A phenylalanine sits on a helix in the middle of the binding site on this bacterial DsrE/DsrF-like family protein, with nonpolar neighbours around it and acidic residues toward the edges. Facing it was a minibinder of 64 residues, which met the site with two helices. Every structure and binding outcome described here was predicted by computer rather than measured.

Target sequence: MSKTAIVIYSDPKANSEEALGRVFNAMFLAYELKDKEQEVALIFQGTGVRWVSELTNPAHPANALYNAISDKVAGACLGCADVFGATEDVKSTGVSLVGDKAIPGTSGVIDLSRYLDEGYRLVTF

Starting binder: NRRAEAKRIIRSFEYWVRKHKRYLRDNPDGDDSDDERYYKRQARAMIRIFAYFKGRLEVRLAAA

This is the structural model for those sequences.
Amino acid sequence: MSKTAIVIYSDPKANSEEALGRVFNAMFLAYELKDKEQEVALIFQGTGVRWVSELTNPAHPANALYNAISDKVAGACLGCADVFGATEDVKSTGVSLVGDKAIPGTSGVIDLSRYLDEGYRLVTF
Amino acid sequence: NRRAEAKRIIRSFEYWVRKHKRYLRDNPDGDDSDDERYYKRQARAMIRIFAYFKGRLEVRLAAA
């Protein structure tokens, strides 16, 4: 059985058309893999942590697609949320803030290398 | 049910396309502010994105 970790890095605040294209393709991939009954973990890292509050908002145009795959969300990077000012926004959504890899100067980050060790393919958006 | 879920997503995309098209129709180009130009660009992009992903979902619904 295939295992896939989908990491969203794109920033909703940067280039809005490209960021929208990236997040939709990431979620659509998660949808397709879920539909095929494959293991999938959706991860928000870097500036991608800013997507969490937007996608969970029922008024966001992508919310219906997000809700269809929200059960596959593994979490958002805690150290990234701190760096990019998204910590309180993510907390308000109930999405997990994960910082299991110690990095000096941060609150900890998601260790993507563990996903690779556990046999996940890694794709980034 | 995966089929029902896909149909809900498609209906949501159709709703948002209609909403963005109505906005653009009701606010034709003119002496737009920088913010208005930005929002119109976003609306046009969203219409294209929704049409593309709606099509991908429809292909999956038609597949055996």
């Amino acid at each position: 059985m295939s295992k896939t970790a989908i990491v969203i890095y794109s920033d909703p605040k940067a280039n809005s058309e490209e960021a929208l294209g990236r997040v939709f393709n990431a979620m659509f991939l998660a949808y397709e893999l879920k539909d095929k009954e494959q293991e999938v973990a959706l991860i928000f890292q870097g500036t991608g942590v800013r997507w969490v509050s937007e996608l969970t908002n029922p008024a966001h145009p992508a919310n219906a697609l997000y809700n269809a795959i929200s059960d596959k969300v593994a979490g958002a990077c805690l150290g990234c949320a701190d760096v990019f000012g998204a910590t309180e926004d993510v907390k308000s959504t109930g999405v997990s803030l994960v910082g299991d890899k110690a990095i000096p100067g941060t609150s900890g980050v998601i260790d993507l290398s563990r996903y690779l060790d556990e046999g996940y393919r890694l794709v980034t958006f | 049910n995966r089929r029902a879920e896909a149909k809900r997503i498609i209906r949501s995309f159709e709703y948002w396309v209609r909403k963005h098209k109505r906005y653009l129709r009701d606010n034709p180009d003119g002496d737009d502010s920088d913010d208005e130009r930005y929002y119109k660009r976003q609306a046009r992009a969203m219409i294209r994105i929704f049409a593309y992903f709606k099509g991908r979902l429809e292909v999956r619904l038609a597949a055996a």

That central phenylalanine is target Phe24. At the start, binder Phe13 approached it from the first helix, and Met46, Ile49, Phe50 and Phe53 from the second. All replacements below were made in the binder.

## Design 1: I9L and Q42M

With I9L and Q42M together, predicted binding was stronger than at the start. On the first helix, Leu9 kept isoleucine's contacts with target Tyr31, Ala64 and Leu65 and also reached Ala68. On the second, Met42 settled against target Asn15, Ser16 and Leu20, where glutamine had only skimmed the surface.

Both plausibly fitted more snugly, although binder Phe13 lost contact with target Phe24. Neither replacement could be credited alone, and both were carried forward.

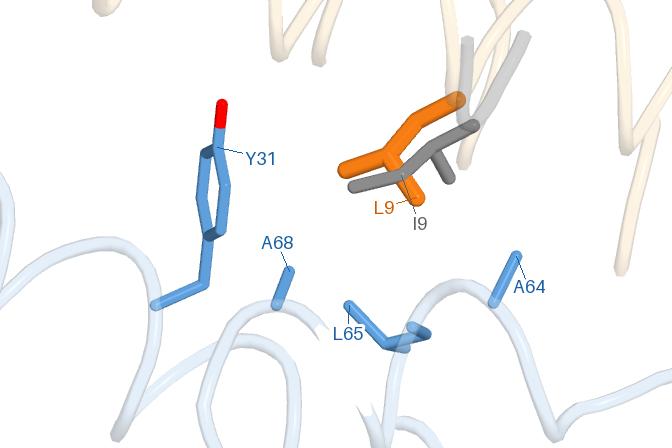
I9L beside target Tyr31, Ala64, Leu65 and Ala68, with the old side chain gray, the new one orange and target residues blue. Dashes in these pictures mark polar contacts in a single prediction; a bond that most other predictions lack is treated as absent in the text.

## Design 2: E5D

E5D left predicted binding essentially unchanged from the best design so far. Glu5, on the first helix, had rested against target Tyr31 and Ala68, while the shorter aspartate only grazed Tyr31. Those contacts apparently contributed little. Glu5 stayed.

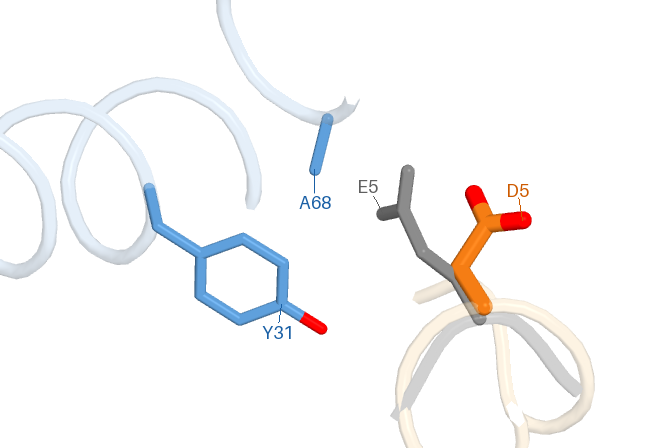
E5D with target Tyr31 and Ala68.

## Design 3: R56I

After R56I, the modelled interaction was about as strong as before. Isoleucine still met target Phe28 from the second helix but could not form arginine's salt bridge to Glu32. Binder Arg60 also lost its bridge to target Asp35, so these charge pairs seemed dispensable here. The replacement was not kept.

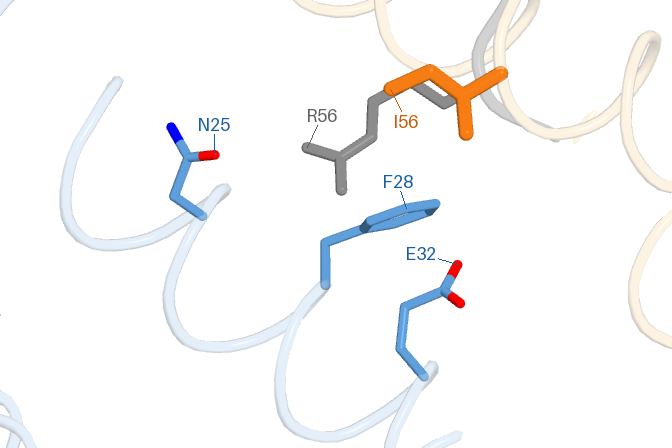
R56I near target Asn25, Phe28 and Glu32.

## Design 4: Y38D

Y38D improved predicted binding and became part of the best design so far. Tyr38, on the second helix, had lain against target Asn15 and hydrogen-bonded to it, whereas aspartate hardly reached it. The contacts did not explain the gain.

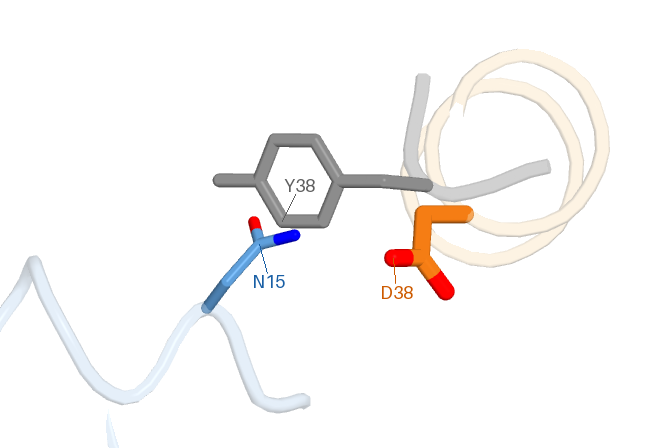
Y38D beside target Asn15.

## Design 5: E5Y

The replacement E5Y made no real difference to predicted binding and was set aside. Tyrosine gave up contact with target Tyr31, stayed against Ala68, and hydrogen-bonded to the backbone of Asn67 and Ala68. This may have been an even trade, or simply a tolerant position.

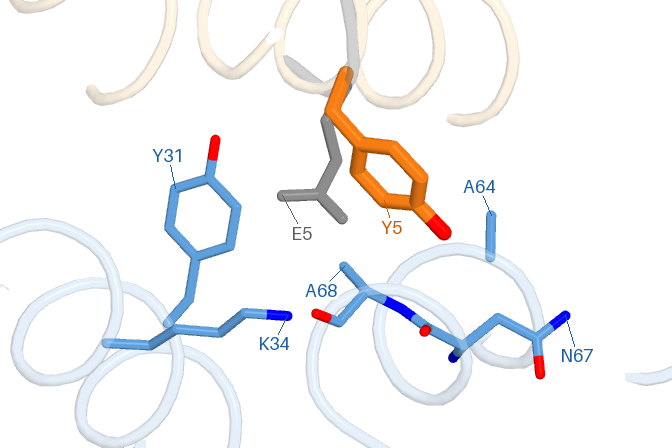
E5Y with target Tyr31, Asn67 and Ala68 among its neighbours.

## Design 6: F13I

With F13I, predicted binding held steady. Phe13 only brushed target Leu65 in the best design so far, and isoleucine made no lasting contact, so there was probably little to lose. Phenylalanine remained.

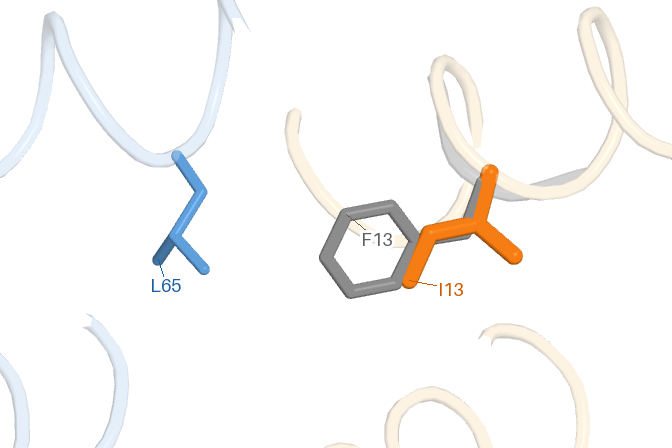
F13I near target Leu65.

## Design 7: R2Q

R2Q left the modelled interaction much as it was. Near the start of the first helix, glutamine preserved arginine's hydrogen bond to the backbone of target Asp35 and added one to its side chain. That perhaps offset the lost salt bridge to target Glu37. Arg2 was retained.

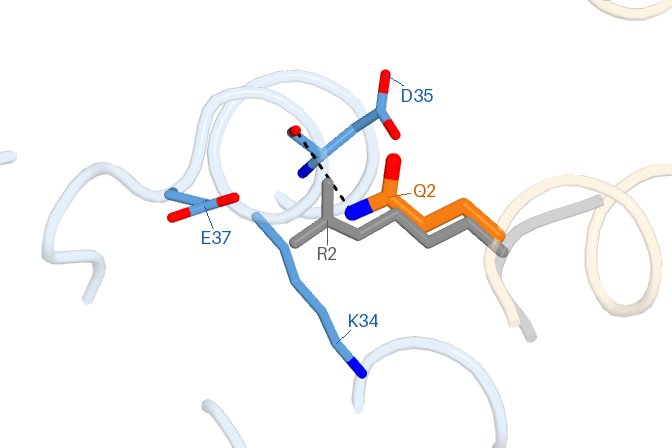
R2Q with target Lys34, Asp35 and Glu37.

## Design 8: I49V

Under I49V, predicted binding was about the same. Valine is one carbon smaller than isoleucine, yet it still touched target Leu20 and Phe24, which likely made it an adequate substitute. Ile49 stayed in place.

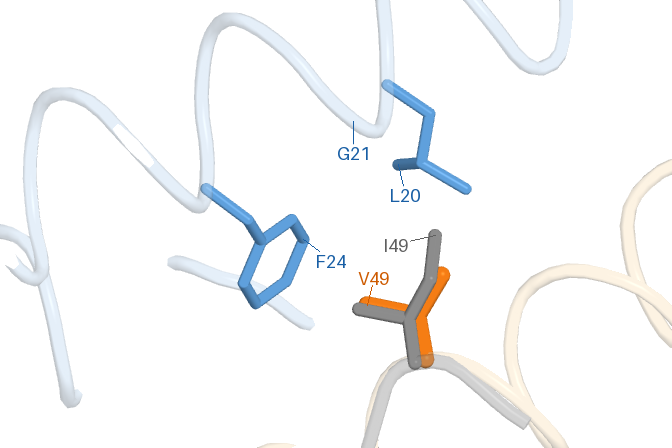
I49V facing target Leu20, Gly21 and Phe24.

## Design 9: R2H and L57I

Pairing R2H with L57I produced no clear change in predicted binding. His2 hydrogen-bonded to target Asp35 but lacked arginine's bridge to Glu37. On the second helix, Ile57 kept leucine's contact with target Phe28 and lost the one with Tyr31. The interface appeared to absorb these losses, and neither replacement was adopted.

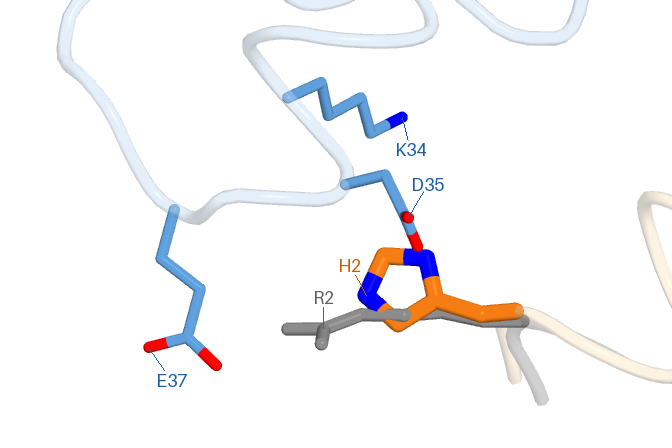
R2H with target Lys34, Asp35 and Glu37.

## Design 10: F53E

F53E made the modelled interaction weaker and was dropped. The ring of Phe53 had spanned target Phe24, Asn25 and Phe28, but glutamate reached only Phe28. Putting a charge beside this aromatic patch probably sacrificed nonpolar contact and added the cost of stripping water from a carboxylate.

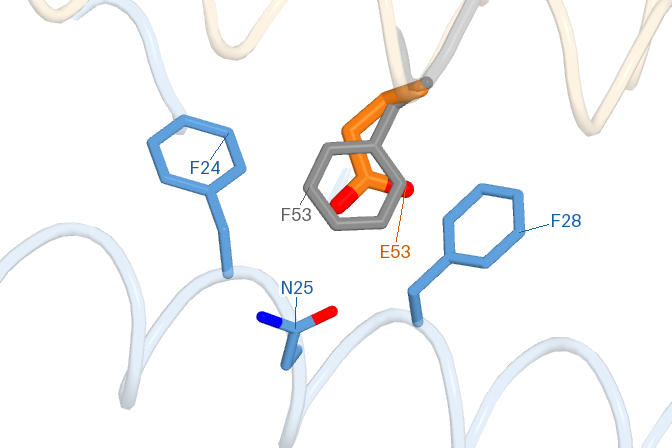
F53E facing target Phe24, Asn25 and Phe28.

## Design 11: M42S

Predicted binding was reduced by M42S, so Met42 stayed. Methionine had stretched across target Asn15, Ser16 and Leu20, while serine scarcely reached Leu20. This single replacement suggested that a long, largely nonpolar side chain suited the spot where the target's loop joins its helix.

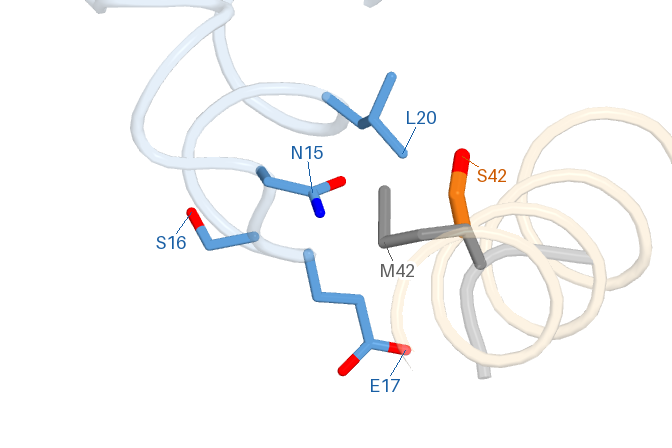
M42S near target Asn15, Ser16, Glu17 and Leu20.

## Design 12: I49H

I49H neither strengthened nor weakened predicted binding appreciably. Histidine maintained the contacts with target Leu20 and Phe24 and added Gly21, while binder Phe13 gained contact with target Leu65. Position 49 evidently had room for a more polar ring, but isoleucine was kept.

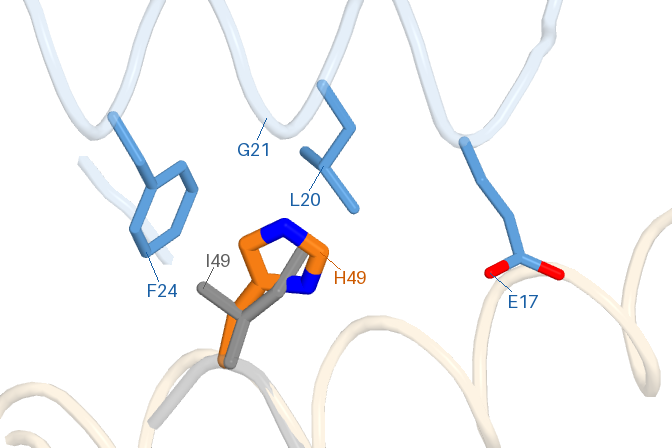
I49H with target Glu17, Leu20, Gly21 and Phe24.

## Design 13: A62R

With A62R, predicted binding was effectively unchanged, and alanine remained. Neither side chain made a stable contact with the target from this spot near the end of the second helix, so the added charge presumably had nothing to act on.

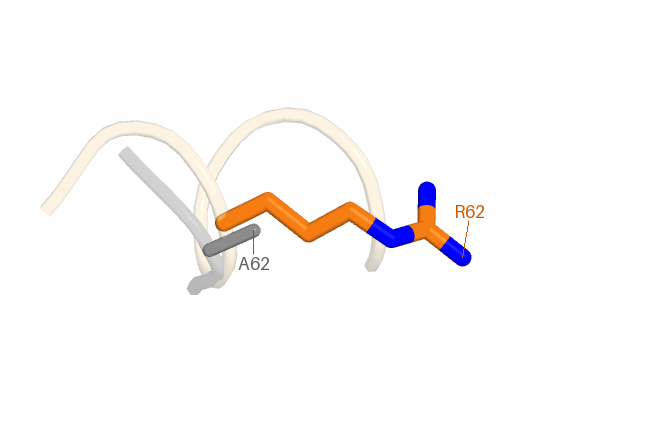
A62R, with no target residue near enough to be drawn.

## Design 14: L9I and R56L

When L9I was combined with R56L, the modelled interaction got weaker, and both were discarded. Ile9 no longer reached target Ala68, and Leu56 lost arginine's contacts with target Phe28 and Glu32.

The result was consistent with a preference for leucine at position 9. However, the tolerated Ile56 of design 3 had at least held on to target Phe28, so either replacement could have been responsible.

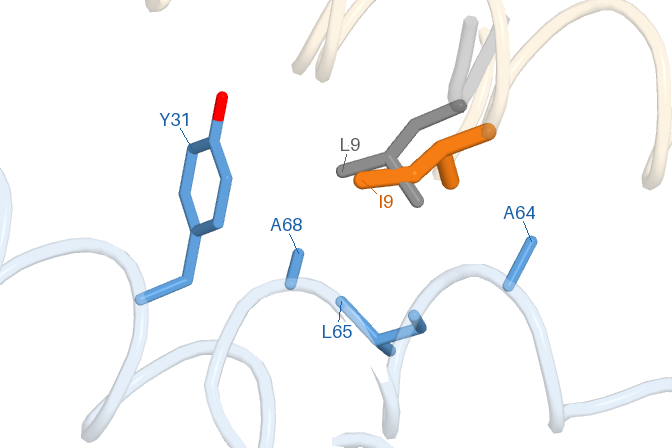
L9I beside target Tyr31, Ala64, Leu65 and Ala68.

## Design 15: F50L

F50L made predicted binding far stronger and was carried forward. Leucine stayed against target Phe24 but gave up phenylalanine's contact with Pro61. The gains appeared elsewhere: binder Phe13 now lay against target Phe24 and Leu65, and binder Arg60 formed a salt bridge with target Glu32. The smaller side chain may have let both helices seat more closely on the target.

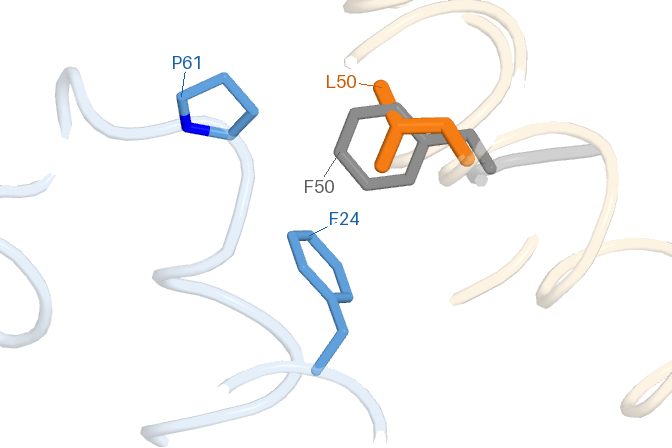
F50L with target Phe24 and Pro61.

## Design 16: F13D and F53L

Together, F13D and F53L reduced predicted binding relative to the new best design so far. Asp13 lost the ring's contacts with target Phe24 and Leu65, while Leu53 kept Phe24 and Phe28 but not Asn25. Thinner nonpolar cover around target Phe24 was a likely cause, though the two effects could not be separated. Both phenylalanines stayed.

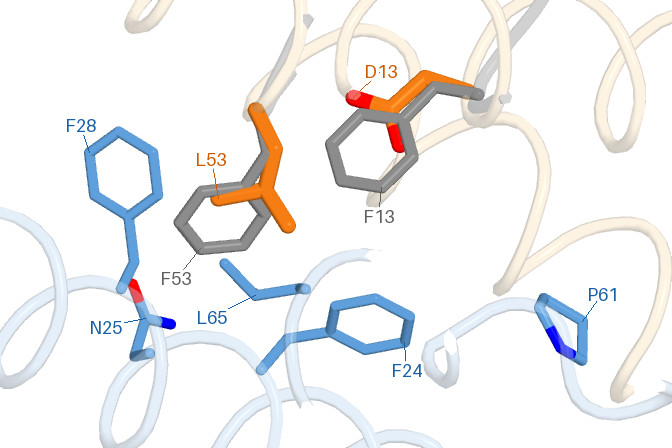
F13D and F53L among target Phe24, Asn25, Phe28, Pro61 and Leu65.

## Design 17: M42H and R48T

With M42H and R48T, the modelled interaction became far weaker, and neither was kept. His42 touched target Leu20 but lost methionine's contacts with Asn15 and Ser16. Further along the second helix, Thr48 could not replace arginine's salt bridge to target Glu17. Both losses fell on the same stretch of the target and may have compounded each other.

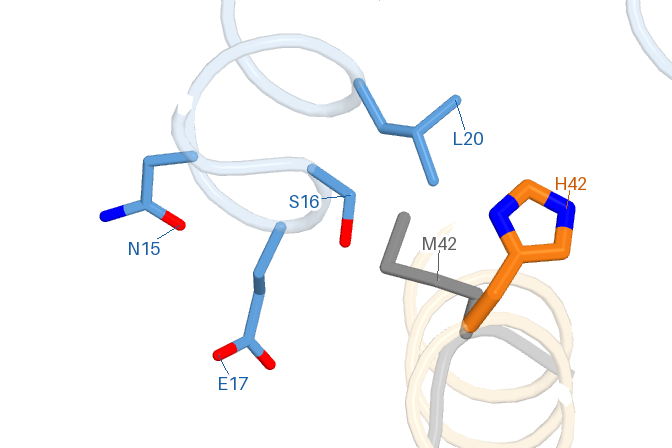
M42H near target Asn15, Ser16, Glu17 and Leu20.

## What the predictions favored

Design 15 was the best overall, carrying I9L, Y38D, Q42M and F50L. Its predicted binding was far stronger than that of the starting binder, and its interface was modelled with confidence.

Final binder: NRRAEAKRLIRSFEYWVRKHKRYLRDNPDGDDSDDERDYKRMARAMIRILAYFKGRLEVRLAAA

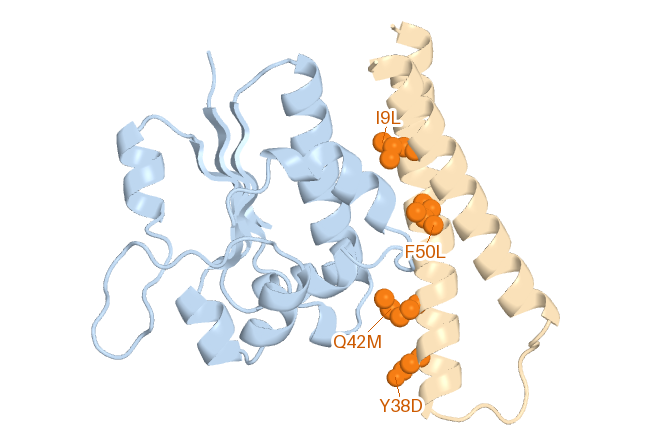
The whole final complex, with the target pale blue, the binder pale orange and side chains that differ from the start as orange spheres.

The predictions favored well-fitted nonpolar cover around target Phe24, supplied by binder Phe13, Met46, Ile49, Leu50 and Phe53. Bulk alone did not help, since leucine did much better than phenylalanine at position 50. On either side, the best design placed Met42 along target Asn15, Ser16 and Leu20, and Leu9 against target Tyr31, Ala64, Leu65 and Ala68. Aspartate was preferred to tyrosine at binder position 38, for reasons that remained unclear.

At the rim, binder arginines paired with the target's acidic residues. Those at positions 2 and 56 could be exchanged at little predicted cost, while Arg48 may have mattered more but was never replaced alone. Binder positions 5, 49 and 62 accepted every replacement tried. The predictions argued against acidic side chains facing the aromatic centre, a small polar residue at position 42, and giving up Met42 and Arg48 together.